# Refining a helical minibinder against a peroxisomal membrane protein

The starting design is a 64-residue minibinder that lays two helices against a peroxisomal membrane protein from Pelagomonadales.

Target: MASLPARLAARYETCLVGWPVPTKMATGACLWGLGDVVAQSATRKGDDAVDAPRLARAVTFGCVIHAPIAHVHYEFLESFVQRLKVPSGRVPLVKLVMEQFVYWGYFSNALYHFAMATMEGETTSAACDRVRDRLWPTMVAQWSFWIPVQYLNFRFAPVRHQLNVVLATSVVWTAFLSYTFPQKEEAPSEEL

Starting binder: QELKMKLEVAQQRLKQVKQAIKEIMEYMDNNDADDEDYNMFFKLVDQHEYFQREIRRLKMELEQ

Backbone model:
């Protein structure tokens, strides 16, 4: 009998082939939720309980908002390089430039900050202010961390898994950011 | 005309590969599958992605 990892991988691939968007939504829920649990554990002191509303927002974002939109983004990048007939050796670089410097980085981070603010109950005006205040620092940090990661992702991973690489890497990214940049915006909505 | 036939062939190939994936997965679930069986499964998954890209390319060419 083949190993358990091989059997689980085959099962997941079958789901991904048959139902790509629902499978990625479920993966997003799990990994965004896991990332939030890790981030909460890394920043909590003592025996504080898990902040369930925060976890629920992370799961909701990863499942319903991020995964479907990101799926379309990675399919678009593949179609874009095919339409331009980009030579295979340059495909990772072209995808990287499009993602990090043209549209996706700005859109996805703005979407994240806006969606989280809205789910925390802030007004549209406050959510827009939060995006305006946070977008540039988020983009600077993103370029420092994600450029080498995404180049390797686009170079080696099949398109069907490129979002999954991002989701798995995001668990580590979220934990790092929680130590480096305290999440004051996550707590104040519950106190107000 | 030639592009439409190539698209239909690629679509049929994709359906065949998708069905083959289901069949080999059922076989592996009901039998003591070895590493060679799993290698074949993953090759079929790669073929599935190849034909999806080929269909996308052909549709783009038909739009021109």
């Amino acid at each position: 009998m083949a190993s358990l990892p091989a059997r689980l991988a085959a099962r997941y691939e079958t789901c991904l082939v048959g139902w790509p968007v629902p499978t990625k939504m479920a993966t997003g829920a799990c990994l965004w939720g896991l990332g939030d649990v890790v981030a909460q554990s890394a920043t909590r002191k003592g025996d504080d309980a898990v902040d369930a509303p925060r976890l629920a927002r992370a799961v909701t974002f990863g499942c319903v908002i991020h995964a479907p939109i990101a799926h379309v983004h990675y399919e678009f990048l593949e179609s874009f390089v095919q339409r331009l007939k980009v030579p295979s050796g340059r495909v990772p670089l072209v995808k990287l430039v499009m993602e990090q410097f043209v549209y996706w980085g700005y859109f996805s981070n703005a979407l994240y900050h806006f969606a989280m603010a809205t789910m925390e109950g802030e007004t549209t005006s406050a959510a827009c202010d939060r995006v305006r205040d946070r977008l540039w620092p988020t983009m600077v940090a993103q370029w420092s961390f994600w450029i080498p990661v995404q180049y390797l992702n686009f170079r080696f991973a099949p398109v069907r898994h490129q979002l999954n690489v991002v989701l798995a890497t995001s668990v580590v990214w979220t934990a790092f950011l929680s130590y480096t940049f305290p999440q004051k915006e996550e707590a104040p909505s519950e106190e107000l | 005309q030639e592009l439409k036939m190539k698209l239909e062939v690629a679509q049929q190939r994709l359906k065949q590969v998708k069905q083959a994936i289901k069949e080999i997965m059922e076989y592996m679930d009901n039998n003591d599958a070895d590493d060679e069986d799993y290698n074949m499964f993953f090759k079929l998954v790669d073929q599935h992605e190849y034909f999806q890209r080929e269909i996308r390319r052909l549709k783009m060419e038909l739009e021109q």

The binder's Met25, Tyr38, Phe41 and Phe42 gather around the target's Ala10. Its Asp29, Asp46, Glu49, Arg53 and Arg56 form salt bridges, and its Met60 rests against the target's Arg83.

All structures and outcomes here come from computation, not measurement. Each candidate carries mutations made to the template, the best design so far. Mutated residues are the binder's, and their contact partners are the target's.

## Arg56 to Val

Problem: How does Arg56 to Val affect the predicted favourability of binding?

Solution: It is essentially unaffected, so the template stays. In the second helix, arginine pairs with Glu75 and touches Ser79, whereas valine only grazes Ser79 and Gln82. The binder's Arg53 switches its salt bridge from Glu78 to Glu75, perhaps compensating.

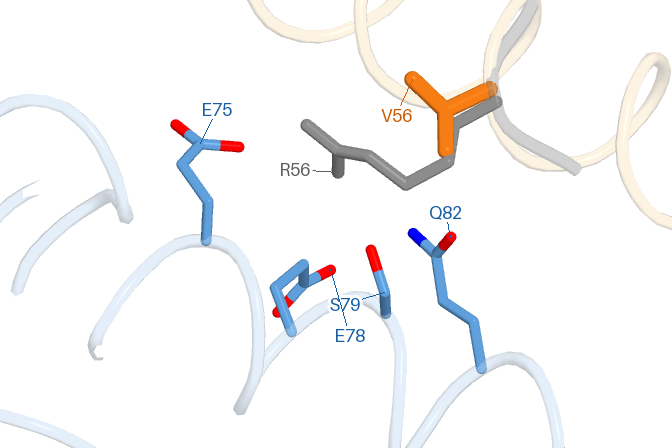
Arg56 to Val beside Glu75, Glu78, Ser79 and Gln82, with the old side chain gray, the new orange and target residues blue. Dashes in these pictures mark polar contacts in a single prediction; the text counts only contacts that most of the models share.

## Tyr38 to Asn

Problem: Would Tyr38 to Asn be expected to raise or lower binding?

Solution: Lower it sharply, most likely. Tyrosine, early in the second helix, covers Ala2, Ala6, Arg7 and Ala10. The candidate cannot be reliably placed on the target and is dropped. Small, polar asparagine probably cannot cover this largely nonpolar patch.

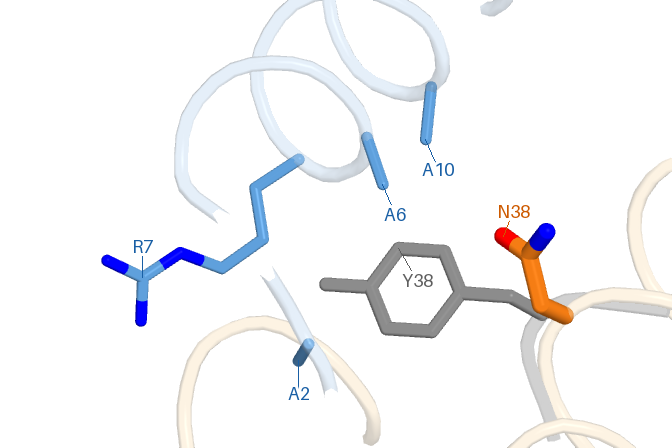
Tyr38 to Asn near Ala2, Ala6, Arg7 and Ala10.

## Asp32 to Trp, Asp35 to Met, Val45 to Tyr

Problem: Determine whether predicted binding rises after Asp32 to Trp, Asp35 to Met and Val45 to Tyr.

Solution: No, it falls steeply, and the template stays. Originally, loop residue Asp32 touches Met1, Asp35 brushes Ala2, and Val45 meets Glu13 and Arg160. The candidate has no dependable binding arrangement. Added bulk may be responsible, but no mutation is isolated.

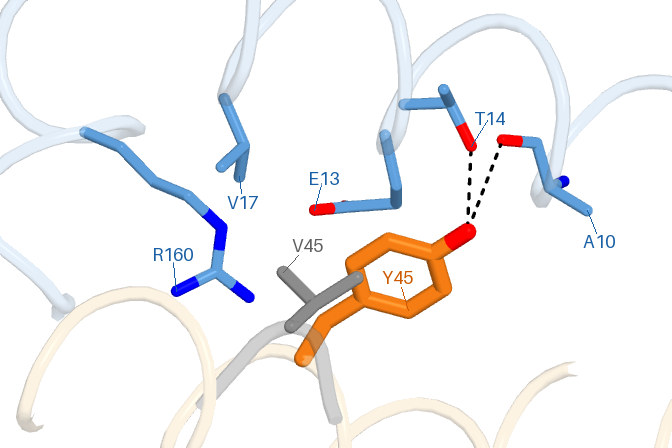
Val45 to Tyr among Ala10, Glu13, Thr14, Val17 and Arg160.

## Met60 to Ile

Problem: What does Met60 to Ile do to the modelled favourability of binding?

Solution: It goes up greatly, making this the template. Near the second helix's end, methionine touches Arg83, while isoleucine also meets Gln82. The binder's Arg56 gains contact with Glu78 and Gln82. A branched, less flexible side chain may seat this end better.

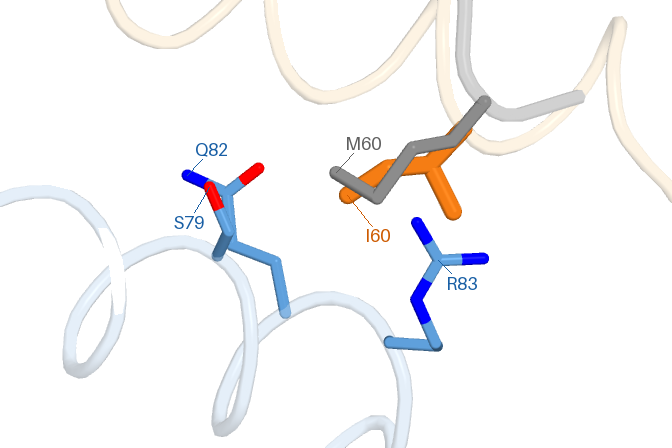
Met60 to Ile beside Ser79, Gln82 and Arg83.

## Lys22 to Phe, Met25 to Leu, Ala33 to Gly

Problem: Should Lys22 to Phe, Met25 to Leu and Ala33 to Gly raise or lower predicted binding?

Solution: Raise it, most likely, and all three join the template. In the first helix, Phe22 covers Thr14 and Gly18, where lysine had no lasting contact. Leu25 keeps methionine's contacts with Ala10 and Thr14. In the loop, Gly33 hydrogen-bonds backbone to backbone with Ala2, which the template's alanine only skims. Each could contribute.

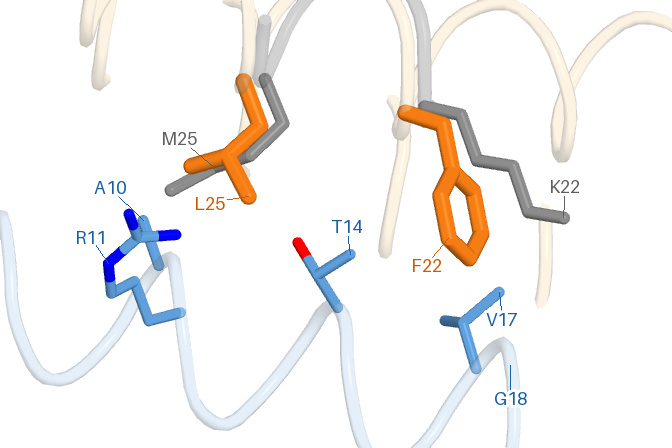
Met25 to Leu and Lys22 to Phe near Ala10, Arg11, Thr14, Val17 and Gly18.

## Glu49 to Phe

Problem: Determine whether computed binding rises after Glu49 to Phe.

Solution: No, it stays about flat, and Glu49 remains. Midway along the second helix, glutamate touches Pro158, hydrogen-bonds to the Val159 backbone and pairs with Arg160. Phenylalanine leans on Val17 instead, and that nonpolar contact may offset the losses.

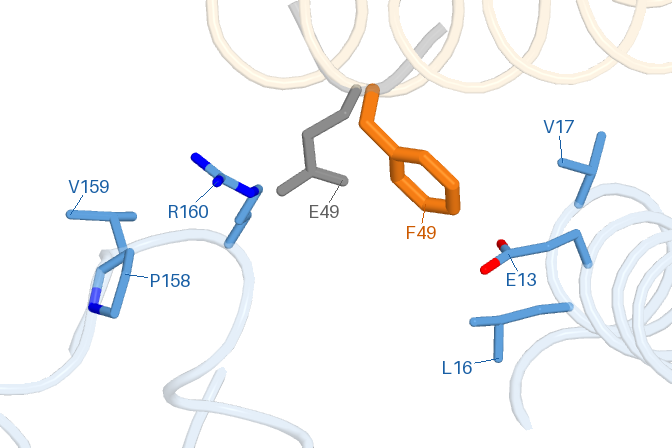
Glu49 to Phe near Glu13, Val17, Pro158, Val159 and Arg160.

## Asp29 to Glu, Arg56 to Met

Problem: How do Asp29 to Glu and Arg56 to Met affect the predicted favourability of binding?

Solution: It goes up, and both enter the template. The longer Glu29, in the first helix, keeps the Arg11 salt bridge and adds close contact with that residue. Met56 gives up arginine's polar bonds to Glu75 and Ser79 but still lies against Glu78, Ser79 and Gln82. The binder's Arg53 takes over Glu75. Credit cannot be divided between the mutations.

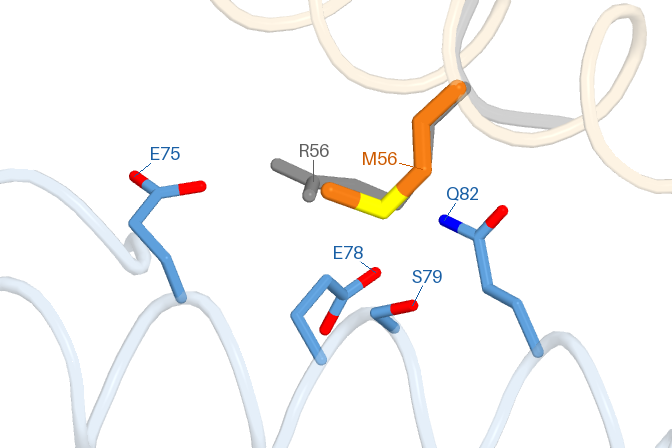
Arg56 to Met beside Glu75, Glu78, Ser79 and Gln82.

## Val45 to Leu

Problem: Relative to the template, would Val45 to Leu be expected to raise or lower binding?

Solution: Lower it, most likely, so Val45 stays. Both side chains touch Glu13 from the second helix, but elsewhere the binder's Gly33 loses its hydrogen bond to Ala2 and its Tyr38 leaves Ala6. The larger leucine may nudge the binder out of position.

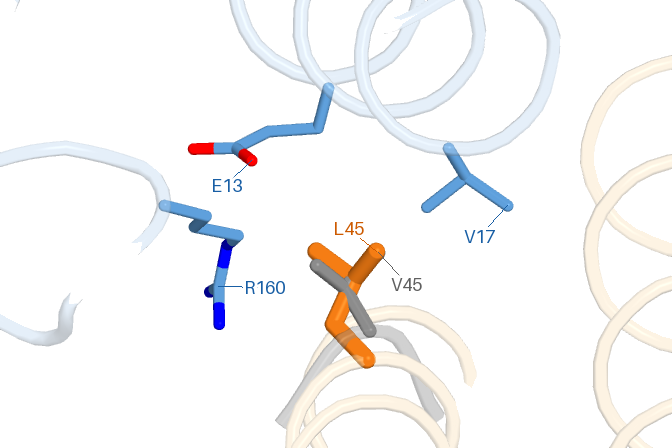
Val45 to Leu near Glu13, Val17 and Arg160.

## Met56 to Ala, Ile60 to Thr

Problem: Determine whether modelled binding rises after Met56 to Ala and Ile60 to Thr.

Solution: No, it falls, and neither is kept. Alanine loses Glu78 and Ser79 and scarcely reaches Gln82. Threonine keeps Arg83 but loses Gln82, as does the binder's Arg57. Together, the smaller side chains probably leave this target helix poorly covered.

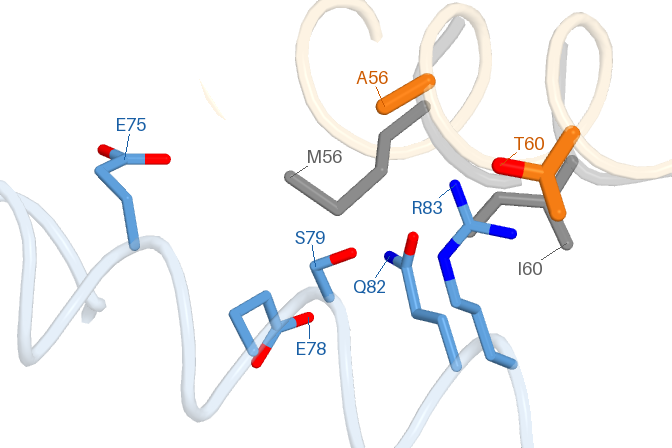
Met56 to Ala and Ile60 to Thr along Glu78, Ser79, Gln82 and Arg83.

## Gly33 to Ile, Glu49 to Asp, Glu63 to Trp

Problem: What happens to the computed favourability of binding with Gly33 to Ile, Glu49 to Asp and Glu63 to Trp?

Solution: It goes down sharply, and the template stands. Ile33 keeps the Ala2 hydrogen bond and adds contact there. The shorter Asp49 holds Arg160 but loses Pro158 and Val159, while Trp63 forfeits a salt bridge with Arg83. The binder's Tyr38 and Phe42 both leave Ala10, which may matter most, though the responsible mutation is unclear.

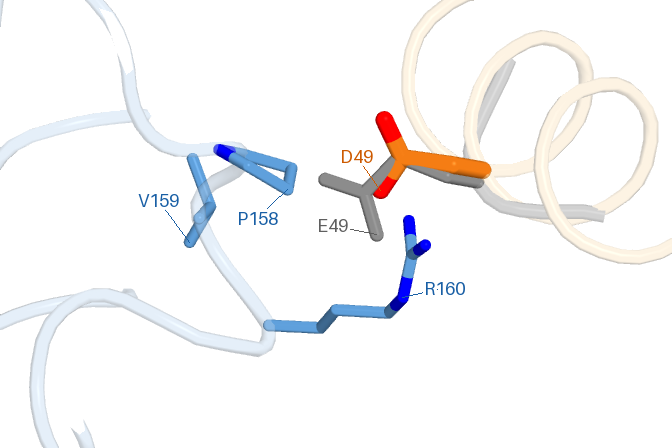
Glu49 to Asp beside Pro158, Val159 and Arg160.

## Ile60 to Met, Gln64 to Tyr

Problem: Would Ile60 to Met with Gln64 to Tyr be expected to raise or lower binding?

Solution: Lower it, most likely, so both are dropped. Methionine keeps Gln82 and Arg83 and adds Ser79. At the binder's tip, glutamine brushes Arg83 and Lys85, while tyrosine finds no stable partner. The contacts do not explain the decline, though it fits the earlier preference for isoleucine.

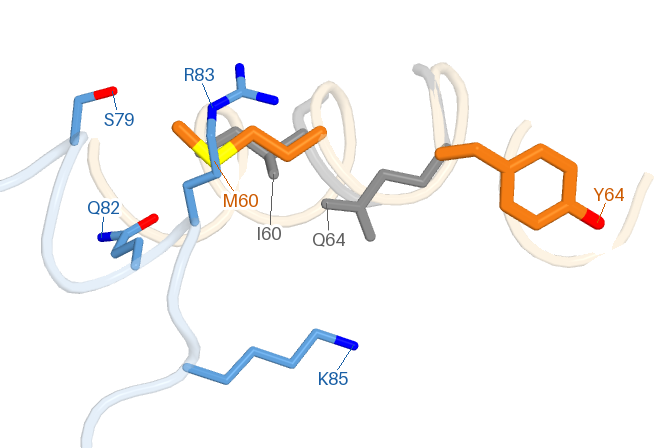
Ile60 to Met and Gln64 to Tyr near Ser79, Gln82, Arg83 and Lys85.

## Glu63 to Ala

Problem: Determine whether predicted binding rises after Glu63 to Ala.

Solution: No, it stays roughly level, and Glu63 remains. Alanine loses the Arg83 salt bridge and makes no steady contact. This pairing at the second helix's end seems dispensable, perhaps because water competes for both charges.

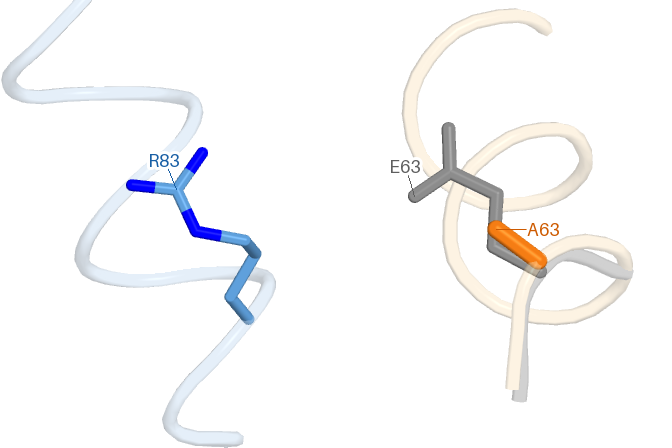
Glu63 to Ala opposite Arg83.

## Glu49 to Arg

Problem: How is the modelled favourability of binding affected by Glu49 to Arg?

Solution: It goes down, so Glu49 stays. Arginine pairs with Glu13, abandoning Pro158, Val159 and Arg160. The binder's Asp46 and Arg53 also lose their salt bridges to Arg160 and Glu75. Since neutral phenylalanine is tolerated, positive charge near Arg160 is the likely trouble.

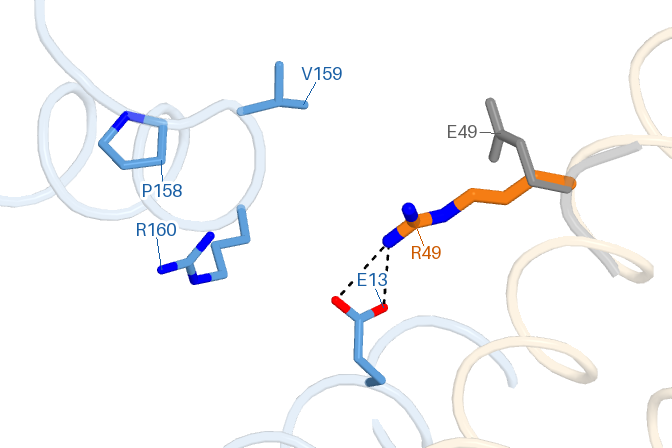
Glu49 to Arg near Glu13, Pro158, Val159 and Arg160.

## Lys18 to Tyr

Problem: Would Lys18 to Tyr be expected to raise or lower binding?

Solution: Neither; it would likely leave binding unchanged, and Lys18 remains. Both residues touch Val17 from the first helix. Tyrosine adds Gly18, but that extra contact appears to be worth little.

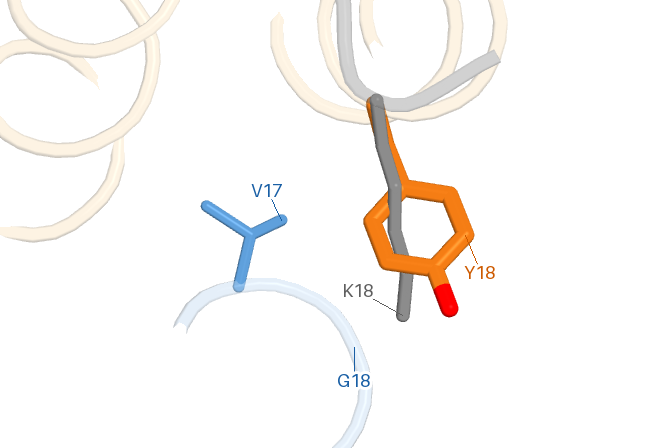
Lys18 to Tyr beside Val17 and Gly18.

## Ile21 to Asn, Phe42 to Ile, Arg53 to Asn

Problem: Determine whether computed binding rises after Ile21 to Asn, Phe42 to Ile and Arg53 to Asn.

Solution: No, it plunges, and the template stays. In the template, Ile21 covers Thr14 and Val17, Phe42 covers Ala9, Ala10 and Glu13, and Arg53 pairs with Glu75. The candidate's position on the target is too uncertain to describe. Lost nonpolar coverage on both helices is a plausible cause.

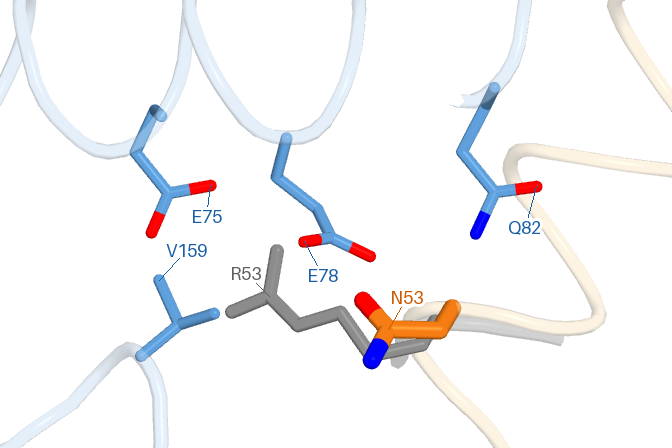
Arg53 to Asn near Glu75, Glu78, Gln82 and Val159.

## Val45 to Ile, His48 to Arg, Glu49 to Phe

Problem: How do Val45 to Ile, His48 to Arg and Glu49 to Phe affect the predicted favourability of binding?

Solution: It goes down steeply, and none is kept. Ile45 retains Glu13 and Arg48 retains Val17, but Phe49 loses glutamate's partners and merely skims Glu13. Phe49 alone was tolerated on an earlier template, when it reached Val17, so its enlarged neighbours may be crowding it.

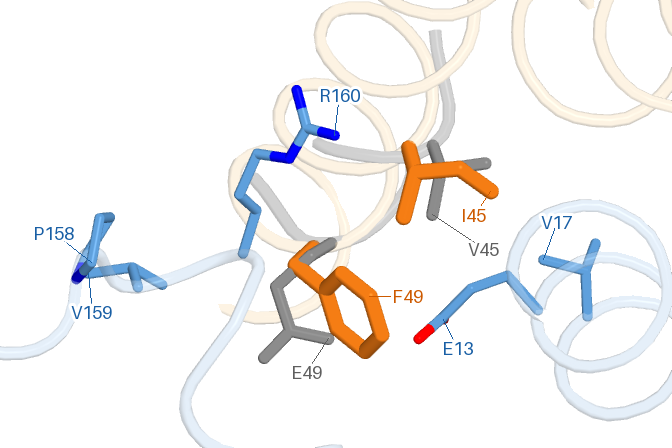
Glu49 to Phe and Val45 to Ile near Glu13, Val17, Val159 and Arg160.

## Arg53 to Met, Glu63 to Ile

Problem: Should Arg53 to Met with Glu63 to Ile raise or lower predicted binding?

Solution: Neither, most likely, so the template stands. Met53 keeps Glu78 but loses Glu75 and Val159, and Ile63 loses Arg83. The binder's Glu49 gains contact with Val159 and a hydrogen bond to the Arg160 backbone, possibly making up for the lost salt bridges.

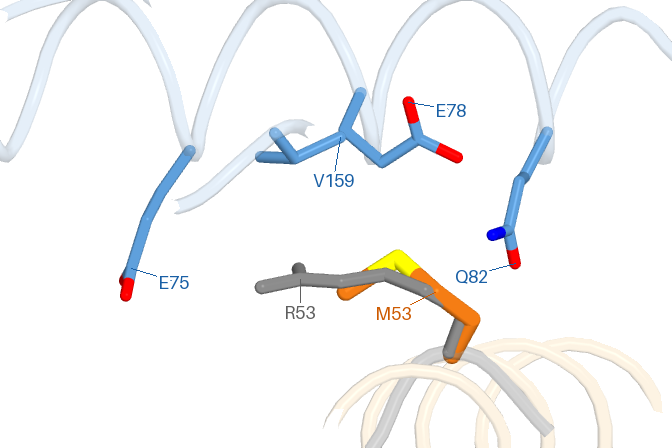
Arg53 to Met near Glu75, Glu78, Gln82 and Val159.

## The resulting design

The best design combines Lys22 to Phe, Met25 to Leu, Asp29 to Glu, Ala33 to Gly, Arg56 to Met and Met60 to Ile. It is predicted to bind far better than the start, with a confidently modelled interface.

Final binder: QELKMKLEVAQQRLKQVKQAIFEILEYMENNDGDDEDYNMFFKLVDQHEYFQREIMRLKIELEQ

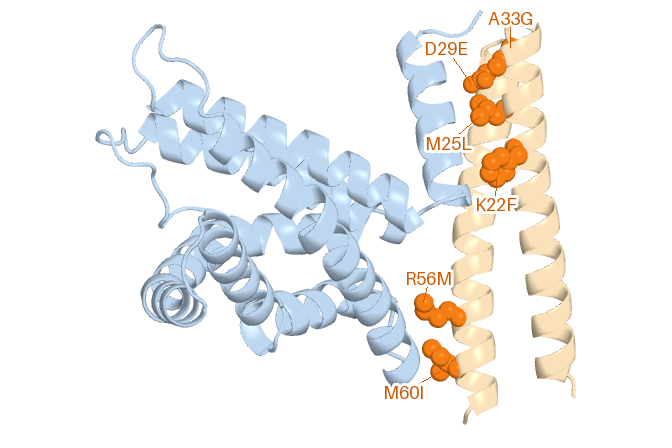
The final complex, with the target pale blue, the binder pale orange and the changed side chains as orange spheres.

## What this target wants

The predictions favour nonpolar coverage of the target helix running from Ala6 to Gly18. The binder supplies it through aromatic Tyr38, Phe22, Phe41 and Phe42, and aliphatic Ile21 and Leu25. Against the target's Gln82 and Arg83, they favour branched Ile60, with Met56 alongside. The evidence is clearest for Tyr38 and Ile60, each tested alone.

The favoured design also sets acidic Glu29 against the target's Arg11, and Asp46 and Glu49 against its Arg160, while Gly33 bonds to its Ala2 backbone. Salt bridges from binder positions 53, 56 and 63 appear dispensable.

The predictions argue against a small polar residue at binder position 38, anything larger than valine at 45, positive charge at 49, and shrinking 56 and 60 together.